Q: The target is a LuxR family two component transcriptional regulator.

Target sequence: MEQPVRVIIADDHEAVRSGVAAILGADDGIEVVAEAENGFDALAACHRERPDVALIDLRMPGTDGVWATERITAETATRVLVLTTYDSGDLIASALAAGAHGYLLKSTGGSDLIDAVHHVAADRHVLDPAVAGSVIAGFAAAQRASSAGGSGGPGGAGSGPGSPAGLADLTPRERQVLELLVAGMSNQQIADELHIGLTTVKTHVGSLYAKSGAGSRVQLAALGASAI

Starting minibinder: SRHRDLEDIQQAETAIIQYMTIILEMQRSGGAQSLSPEDRQILRFFRRNLRALARRLSRNPLRRGRRYYRAVRALIRFIESVLRQ

The predicted pose of the binder on its target:
Amino acid sequence: MEQPVRVIIADDHEAVRSGVAAILGADDGIEVVAEAENGFDALAACHRERPDVALIDLRMPGTDGVWATERITAETATRVLVLTTYDSGDLIASALAAGAHGYLLKSTGGSDLIDAVHHVAADRHVLDPAVAGSVIAGFAAAQRASSAGGSGGPGGAGSGPGSPAGLADLTPRERQVLELLVAGMSNQQIADELHIGLTTVKTHVGSLYAKSGAGSRVQLAALGASAI
Amino acid sequence: SRHRDLEDIQQAETAIIQYMTIILEMQRSGGAQSLSPEDRQILRFFRRNLRALARRLSRNPLRRGRRYYRAVRALIRFIESVLRQ
């Protein structure tokens, strides 16, 4: 028997939580299992309830939403869907770095919100193009300002777990899967493109994780882009 | 055809998230220093993939397809500006 997608809602405004819960409750395939009004309680709810999806408002007091996204992503299997207003790119950029799986505006229509929850639960990325445009525009503006200032941090793109050397000896099928993963295809899209089963793609992706030592799909994509 | 049109939108969502995340990490790690030759090669690879995706999105009949086309084009222009420095 197919189980509903289990969701928690984290927003410091009760009216927002109630509205979102009412929208999601209209779909029999979704169950809201907890609500939280701050990032600490959101993390605790994810550990307790093991939901499939956490809807997180980034503008909870302090930067609790970004902190919660990072901890939930690192400590649980829960996927984070950010639900936000028109914000600066800085919070959204921080949530990207923390590993959020999806990004929607709070003004998103109810059917689109329901669809997004199902997609994120199925390990698909969701991104409102207005959010993408805002992040890209803010990033470009910040880069112009910092090139005048000349202040910077340490590091390089190659840092982090994993190594491109582990990807030197891929089977031909593993290489095909990696190339499509780097192009932004989901496992189902890769399966469709290569005319193989979803389980077979998951096995190849697992082998790519093992060979590369990558800790996330985004890191695997970064290592793959380096090694191809 | 409608299945492929929806898949192109899905691919755009994933590519934008993946590439923006990687670019943000490049910028944090590099700071005031120029991007390494390896980072520049990664960005050229992202640009090639985004250009191919943009061509498919430009023919996408769905209203949402046009919005994602514009977002992908904005990311291409951003990558091009980074590569010019």

A: Every structure and binding outcome here is computed, not measured.

Q: Does Ile16Leu/Gly31Arg/Arg67Gln in the binder leave binding intact?

A: Yes, and predicted binding improves greatly, making this the current lead. Leu16 in helix 1 and Gln67 in helix 3 keep their predecessors' contacts with target Leu127 and Pro129, respectively. Loop residue Gly31 only grazes target Gly152, whereas Arg31 lies against Gly155 and Gly156. No single mutation can take the credit.

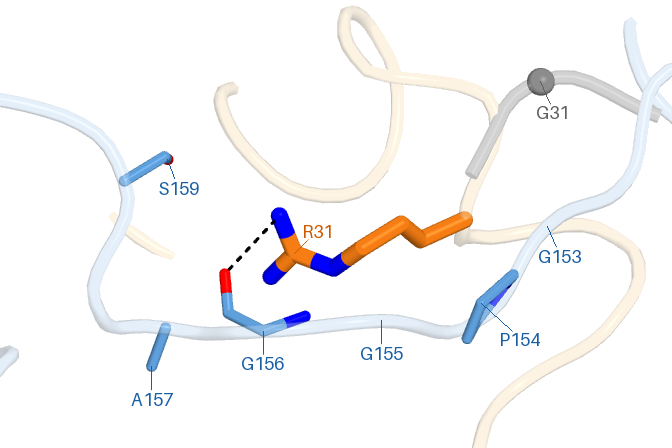
Gly31Arg near target Gly155 and Gly156 (blue), with the old binder overlaid on the new pose, the old residue gray and the new orange. Here and below, any dashes link polar atoms that lie close in one sampled model; only those that persist from model to model count as bonds in the text.

Q: Is Glu13Gln an improvement?

A: Yes, a predicted improvement, and it becomes the current lead. Either helix 1 residue touches target Val126 and Leu127 and hydrogen-bonds to the latter's backbone, a role that may suit a neutral amide better. Binder Glu7 also gains a salt bridge to target Arg124.

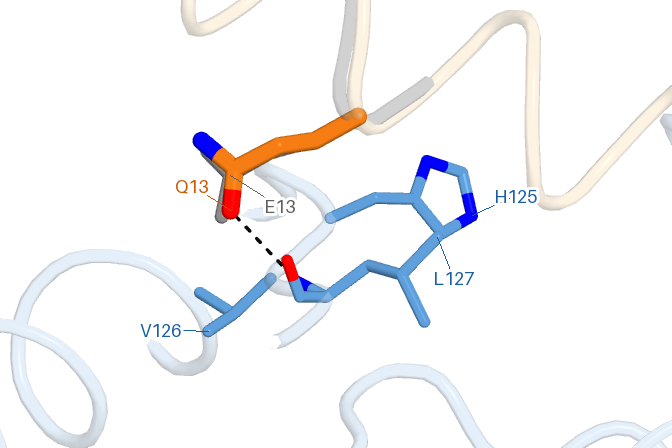
Glu13Gln beside target His125, Val126 and Leu127.

Q: With Phe78Leu, is the complex more or less stable?

A: Less stable, as modelled, so Phe78 stays. From helix 3, leucine still reaches target Phe139 and Ala140 and adds Ile136, but the broader aromatic ring probably covers this hydrophobic patch better.

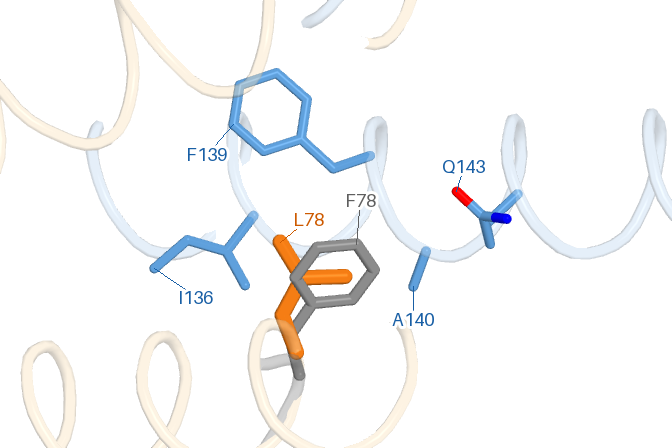
Phe78Leu with target Ile136, Phe139 and Ala140.

Q: Would Ile23Thr hold the target more firmly?

A: No, less firmly than the current lead, by prediction. Both helix 1 residues meet target Phe139, but the smaller, more polar threonine is probably a poorer partner for that ring.

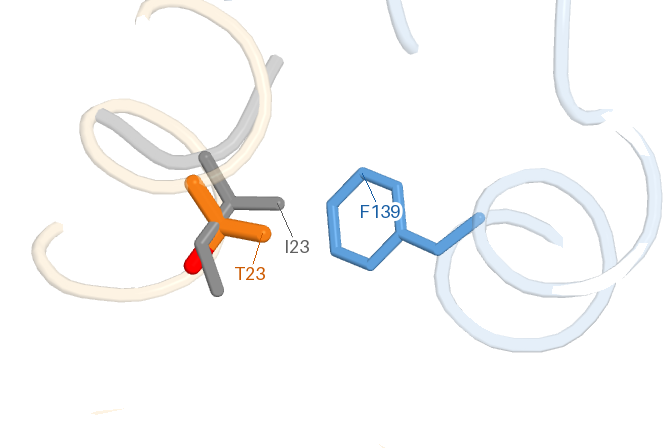
Ile23Thr beside target Phe139.

Q: Does binding survive Leu16Tyr?

A: Predicted binding is severely impaired, so leucine stays. Leu16 rests on target Leu127, whereas the mutant docks differently, with Tyr16 touching target Gly19 and hydrogen-bonding to the backbone of target Ala15. Tyrosine may be too bulky for the original site.

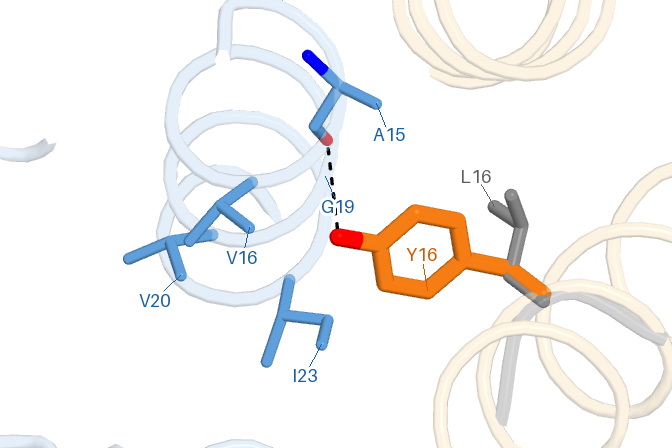
Leu16Tyr near target Ala15 and Gly19, with the old binder overlaid on the new pose.

Q: Does Gln27Thr improve binding?

A: No, predicted binding is neither better nor worse, and Gln27 stays. This helix 1 glutamine hydrogen-bonds to target Gln143 and the Phe139 backbone. Threonine finds no lasting partner, suggesting those bonds add little.

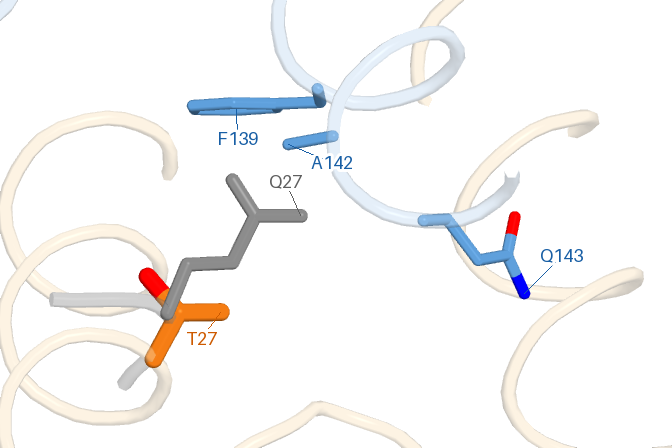
Gln27Thr with target Phe139, Ala142 and Gln143.

Q: Would Gln33His make the complex more or less stable?

A: About equally stable in the prediction, so the current lead stands. This loop position trades target Ser146 for Ser151, one small polar neighbour for another.

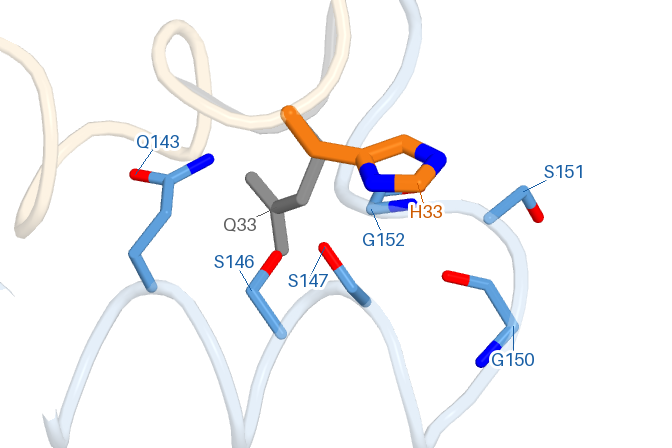
Gln33His near target Ser146 and Ser151.

Q: Would Ile17Phe give a firmer hold?

A: No, the expected hold is weaker, and isoleucine stays. In helix 1, Ile17 nestles against target Tyr103, His125 and Leu127. Phenylalanine adds target Leu96 and His101 but loses Leu127, and binder Gln13 also stops packing there. The larger ring may disturb the local fit.

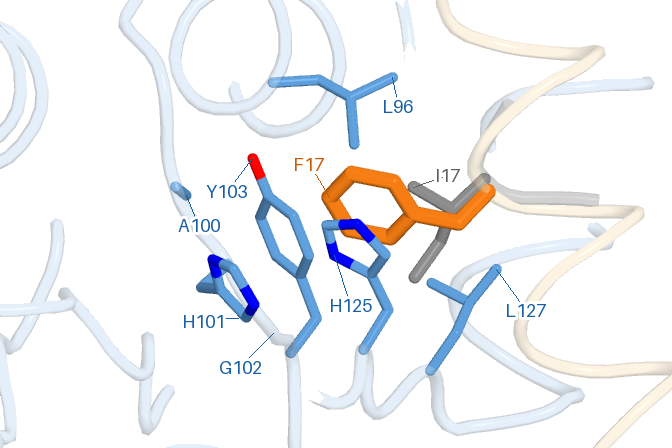
Ile17Phe among target Leu96, His101, Tyr103, His125 and Leu127.

Q: Does Tyr68Phe leave binding intact?

A: Yes, predicted binding is essentially untouched, and the current lead remains. This helix 3 position loses its hydrogen bond to the backbone of target Leu127, but the ring sits against Leu127 and Pro129. The hydroxyl appears dispensable.

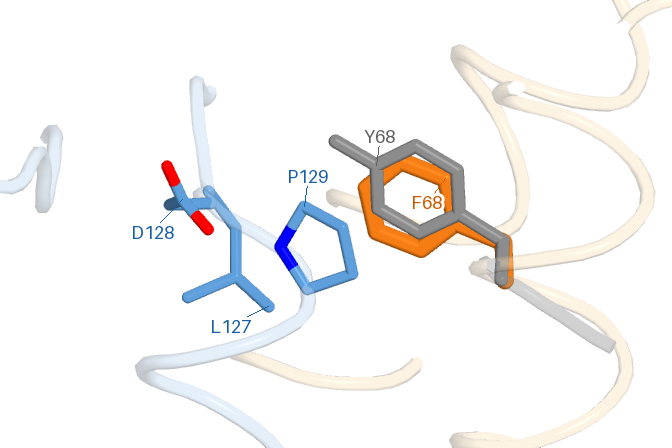
Tyr68Phe beside target Leu127 and Pro129.

Q: Does Ile23Val/Phe78Gly/Gln85Tyr represent an improvement?

A: No, a large predicted regression, so it is dropped. In the current lead, Ile23 and Phe78 both touch target Phe139, and terminal Gln85 hydrogen-bonds to target Gln143. The mutant cannot be placed reliably, so its contacts are unknown. Lost hydrophobic bulk and a helix-loosening glycine are plausible causes, but the mutations' effects cannot be separated.

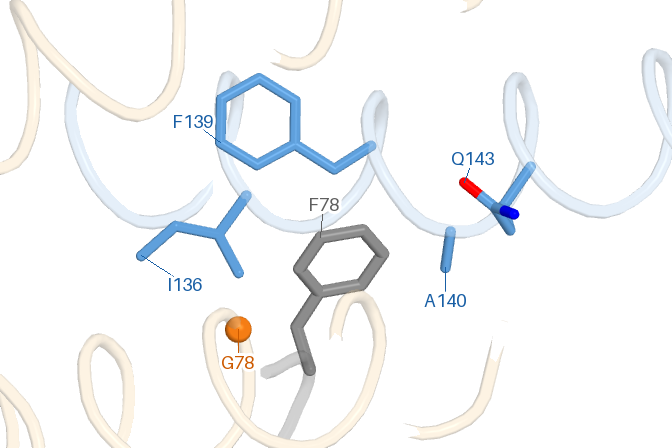
Phe78Gly near target Phe139 and Ala140, with the mutant overlaid on the earlier design's pose.

Q: If Tyr68Met goes in, is the complex more or less stable?

A: Far less stable, as computed, so Tyr68 stays. Methionine keeps target Pro129 and reaches Ala132, but loses the bond to Leu127. Since phenylalanine gives up that bond harmlessly, the missing ring is the likelier cause.

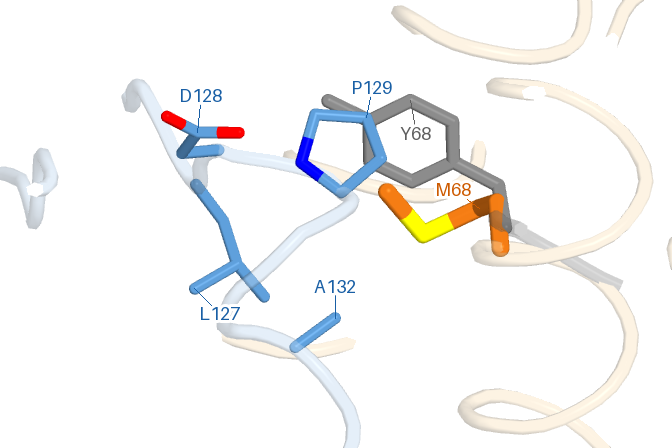
Tyr68Met with target Leu127, Pro129 and Ala132.

Q: Would the binder hold on more firmly with Ala32Leu?

A: Yes, more firmly by prediction, and this becomes the current lead. Either loop residue hydrogen-bonds to target Gln143 through its own backbone, so that contact doesn't explain the gain. The effect may be indirect: binder Tyr19 and Phe46 gain packing against target Val182 and Ala225, respectively.

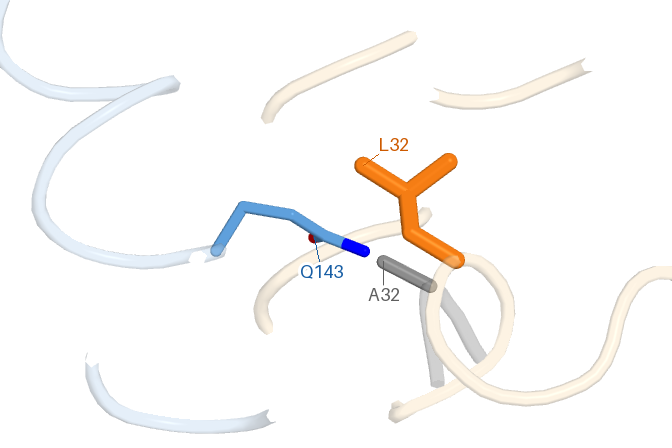
Ala32Leu beside target Gln143.

Q: Does Arg28Lys/Ile42Val/Ala71Leu preserve binding?

A: Yes, modelled binding is essentially unchanged, and the current lead stands. Lys28 in helix 1 loses arginine's hydrogen bond to target Ser94, while Val42 in helix 2 keeps target Ala225 and Ser226. Leu71 in helix 3 presses against target Pro129, Ala132 and Ile136, which alanine only brushes. Gains and losses may cancel.

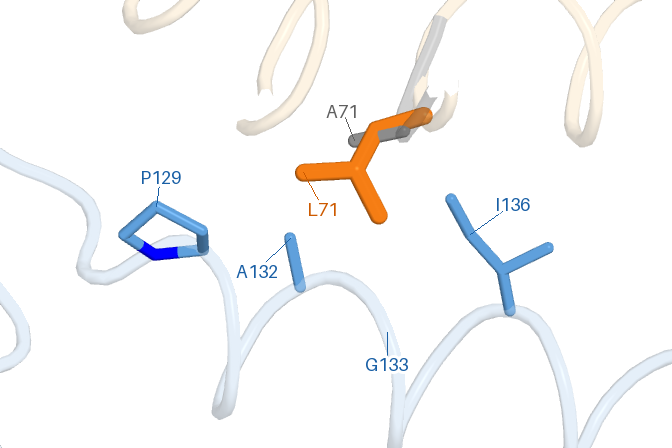
Ala71Leu with target Pro129, Ala132 and Ile136.

Q: Is Ile17Val an improvement?

A: No, it is predicted to be neither better nor worse, so Ile17 stays. Valine retains target Tyr103, His125 and Leu127. This site apparently accepts a slightly smaller branched side chain more readily than phenylalanine's ring.

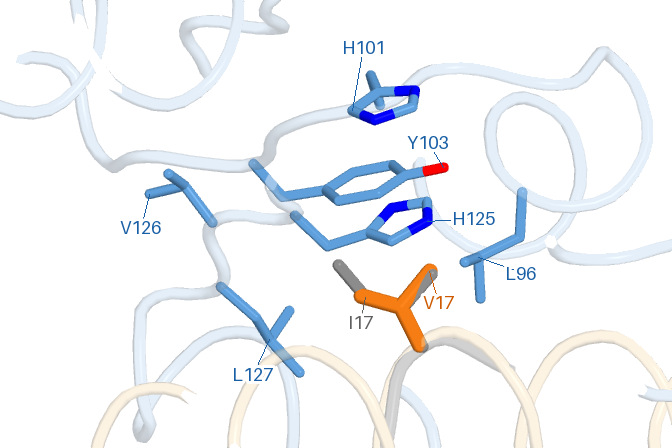
Ile17Val among target Tyr103, His125 and Leu127.

Q: How does Asn49Trp affect the complex's stability?

A: It is modelled as about equally stable, and the mutation is not kept. In helix 2, tryptophan retains asparagine's contact with target Ala183 and adds Glu179, but the extra bulk brings no evident benefit.

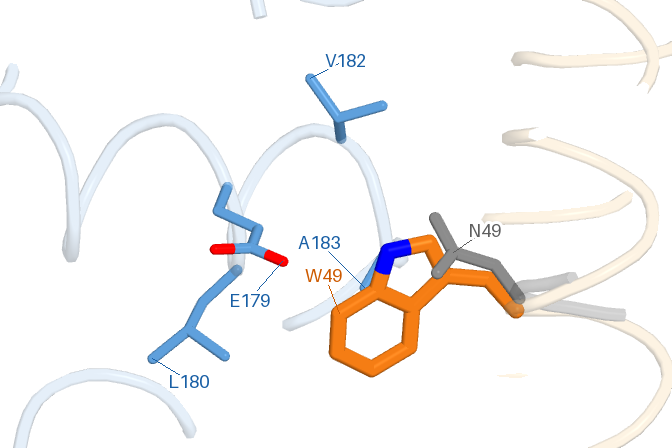
Asn49Trp near target Glu179 and Ala183.

Q: Would Gln10Met/Thr14Ile/Leu24Tyr tighten the hold?

A: No, the predicted hold is about as firm as before, so these helix 1 mutations are not kept. Met10 loses glutamine's hydrogen bond to the target's His125 backbone, and Ile14 trades target His125 for Ser186. Tyr24 keeps target Ala93 and Phe139, adds Ala97 and hydrogen-bonds to Ser94, while binder Arg28 loses its bond to that serine. These changes may offset one another.

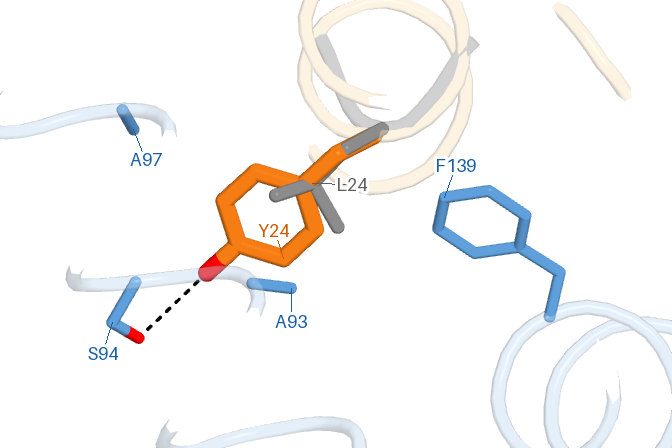
Leu24Tyr with target Ala93, Ser94, Ala97 and Phe139.

Q: Which design ranks best overall?

A: The one carrying Glu13Gln/Ile16Leu/Gly31Arg/Ala32Leu/Arg67Gln, predicted to bind far better than the start: SRHRDLEDIQQAQTALIQYMTIILEMQRSGRLQSLSPEDRQILRFFRRNLRALARRLSRNPLRRGRQYYRAVRALIRFIESVLRQ

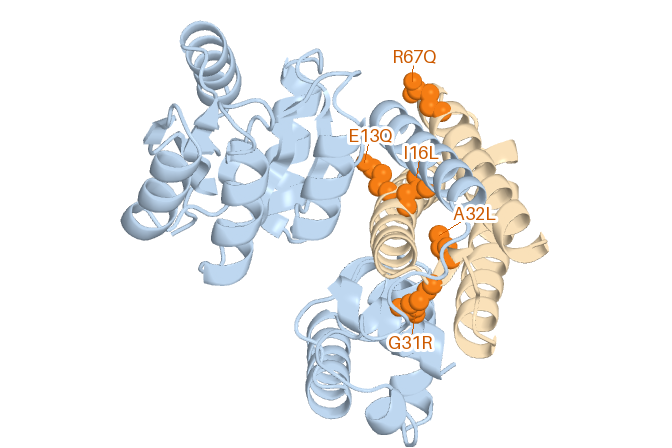
The final complex, with the target pale blue, the binder pale orange and side chains that differ from the start as orange spheres.

Q: What does this target want from a binder?

A: The predictions favor well-fitted hydrophobic packing from helices 1 and 3 around two target residues, Leu127 and Phe139, while helix 2 lies against target Val182, Ala183 and Ala225.

Around target Leu127, they favor neutral glutamine over glutamate at binder position 13, an aliphatic residue such as leucine at 16, isoleucine or valine at 17, and an aromatic ring at 68. Around target Phe139, they favor isoleucine at 23 and phenylalanine at 78, with binder Met20 spanning both patches. Leucine is also preferred over alanine at loop position 32.

They disfavor tyrosine at 16, phenylalanine at 17, a small polar residue at 23, and loss of the ring at 68 or 78. Positions 27, 33 and 49 appear more forgiving, and an added contact or hydrogen bond does not by itself mean stronger predicted binding.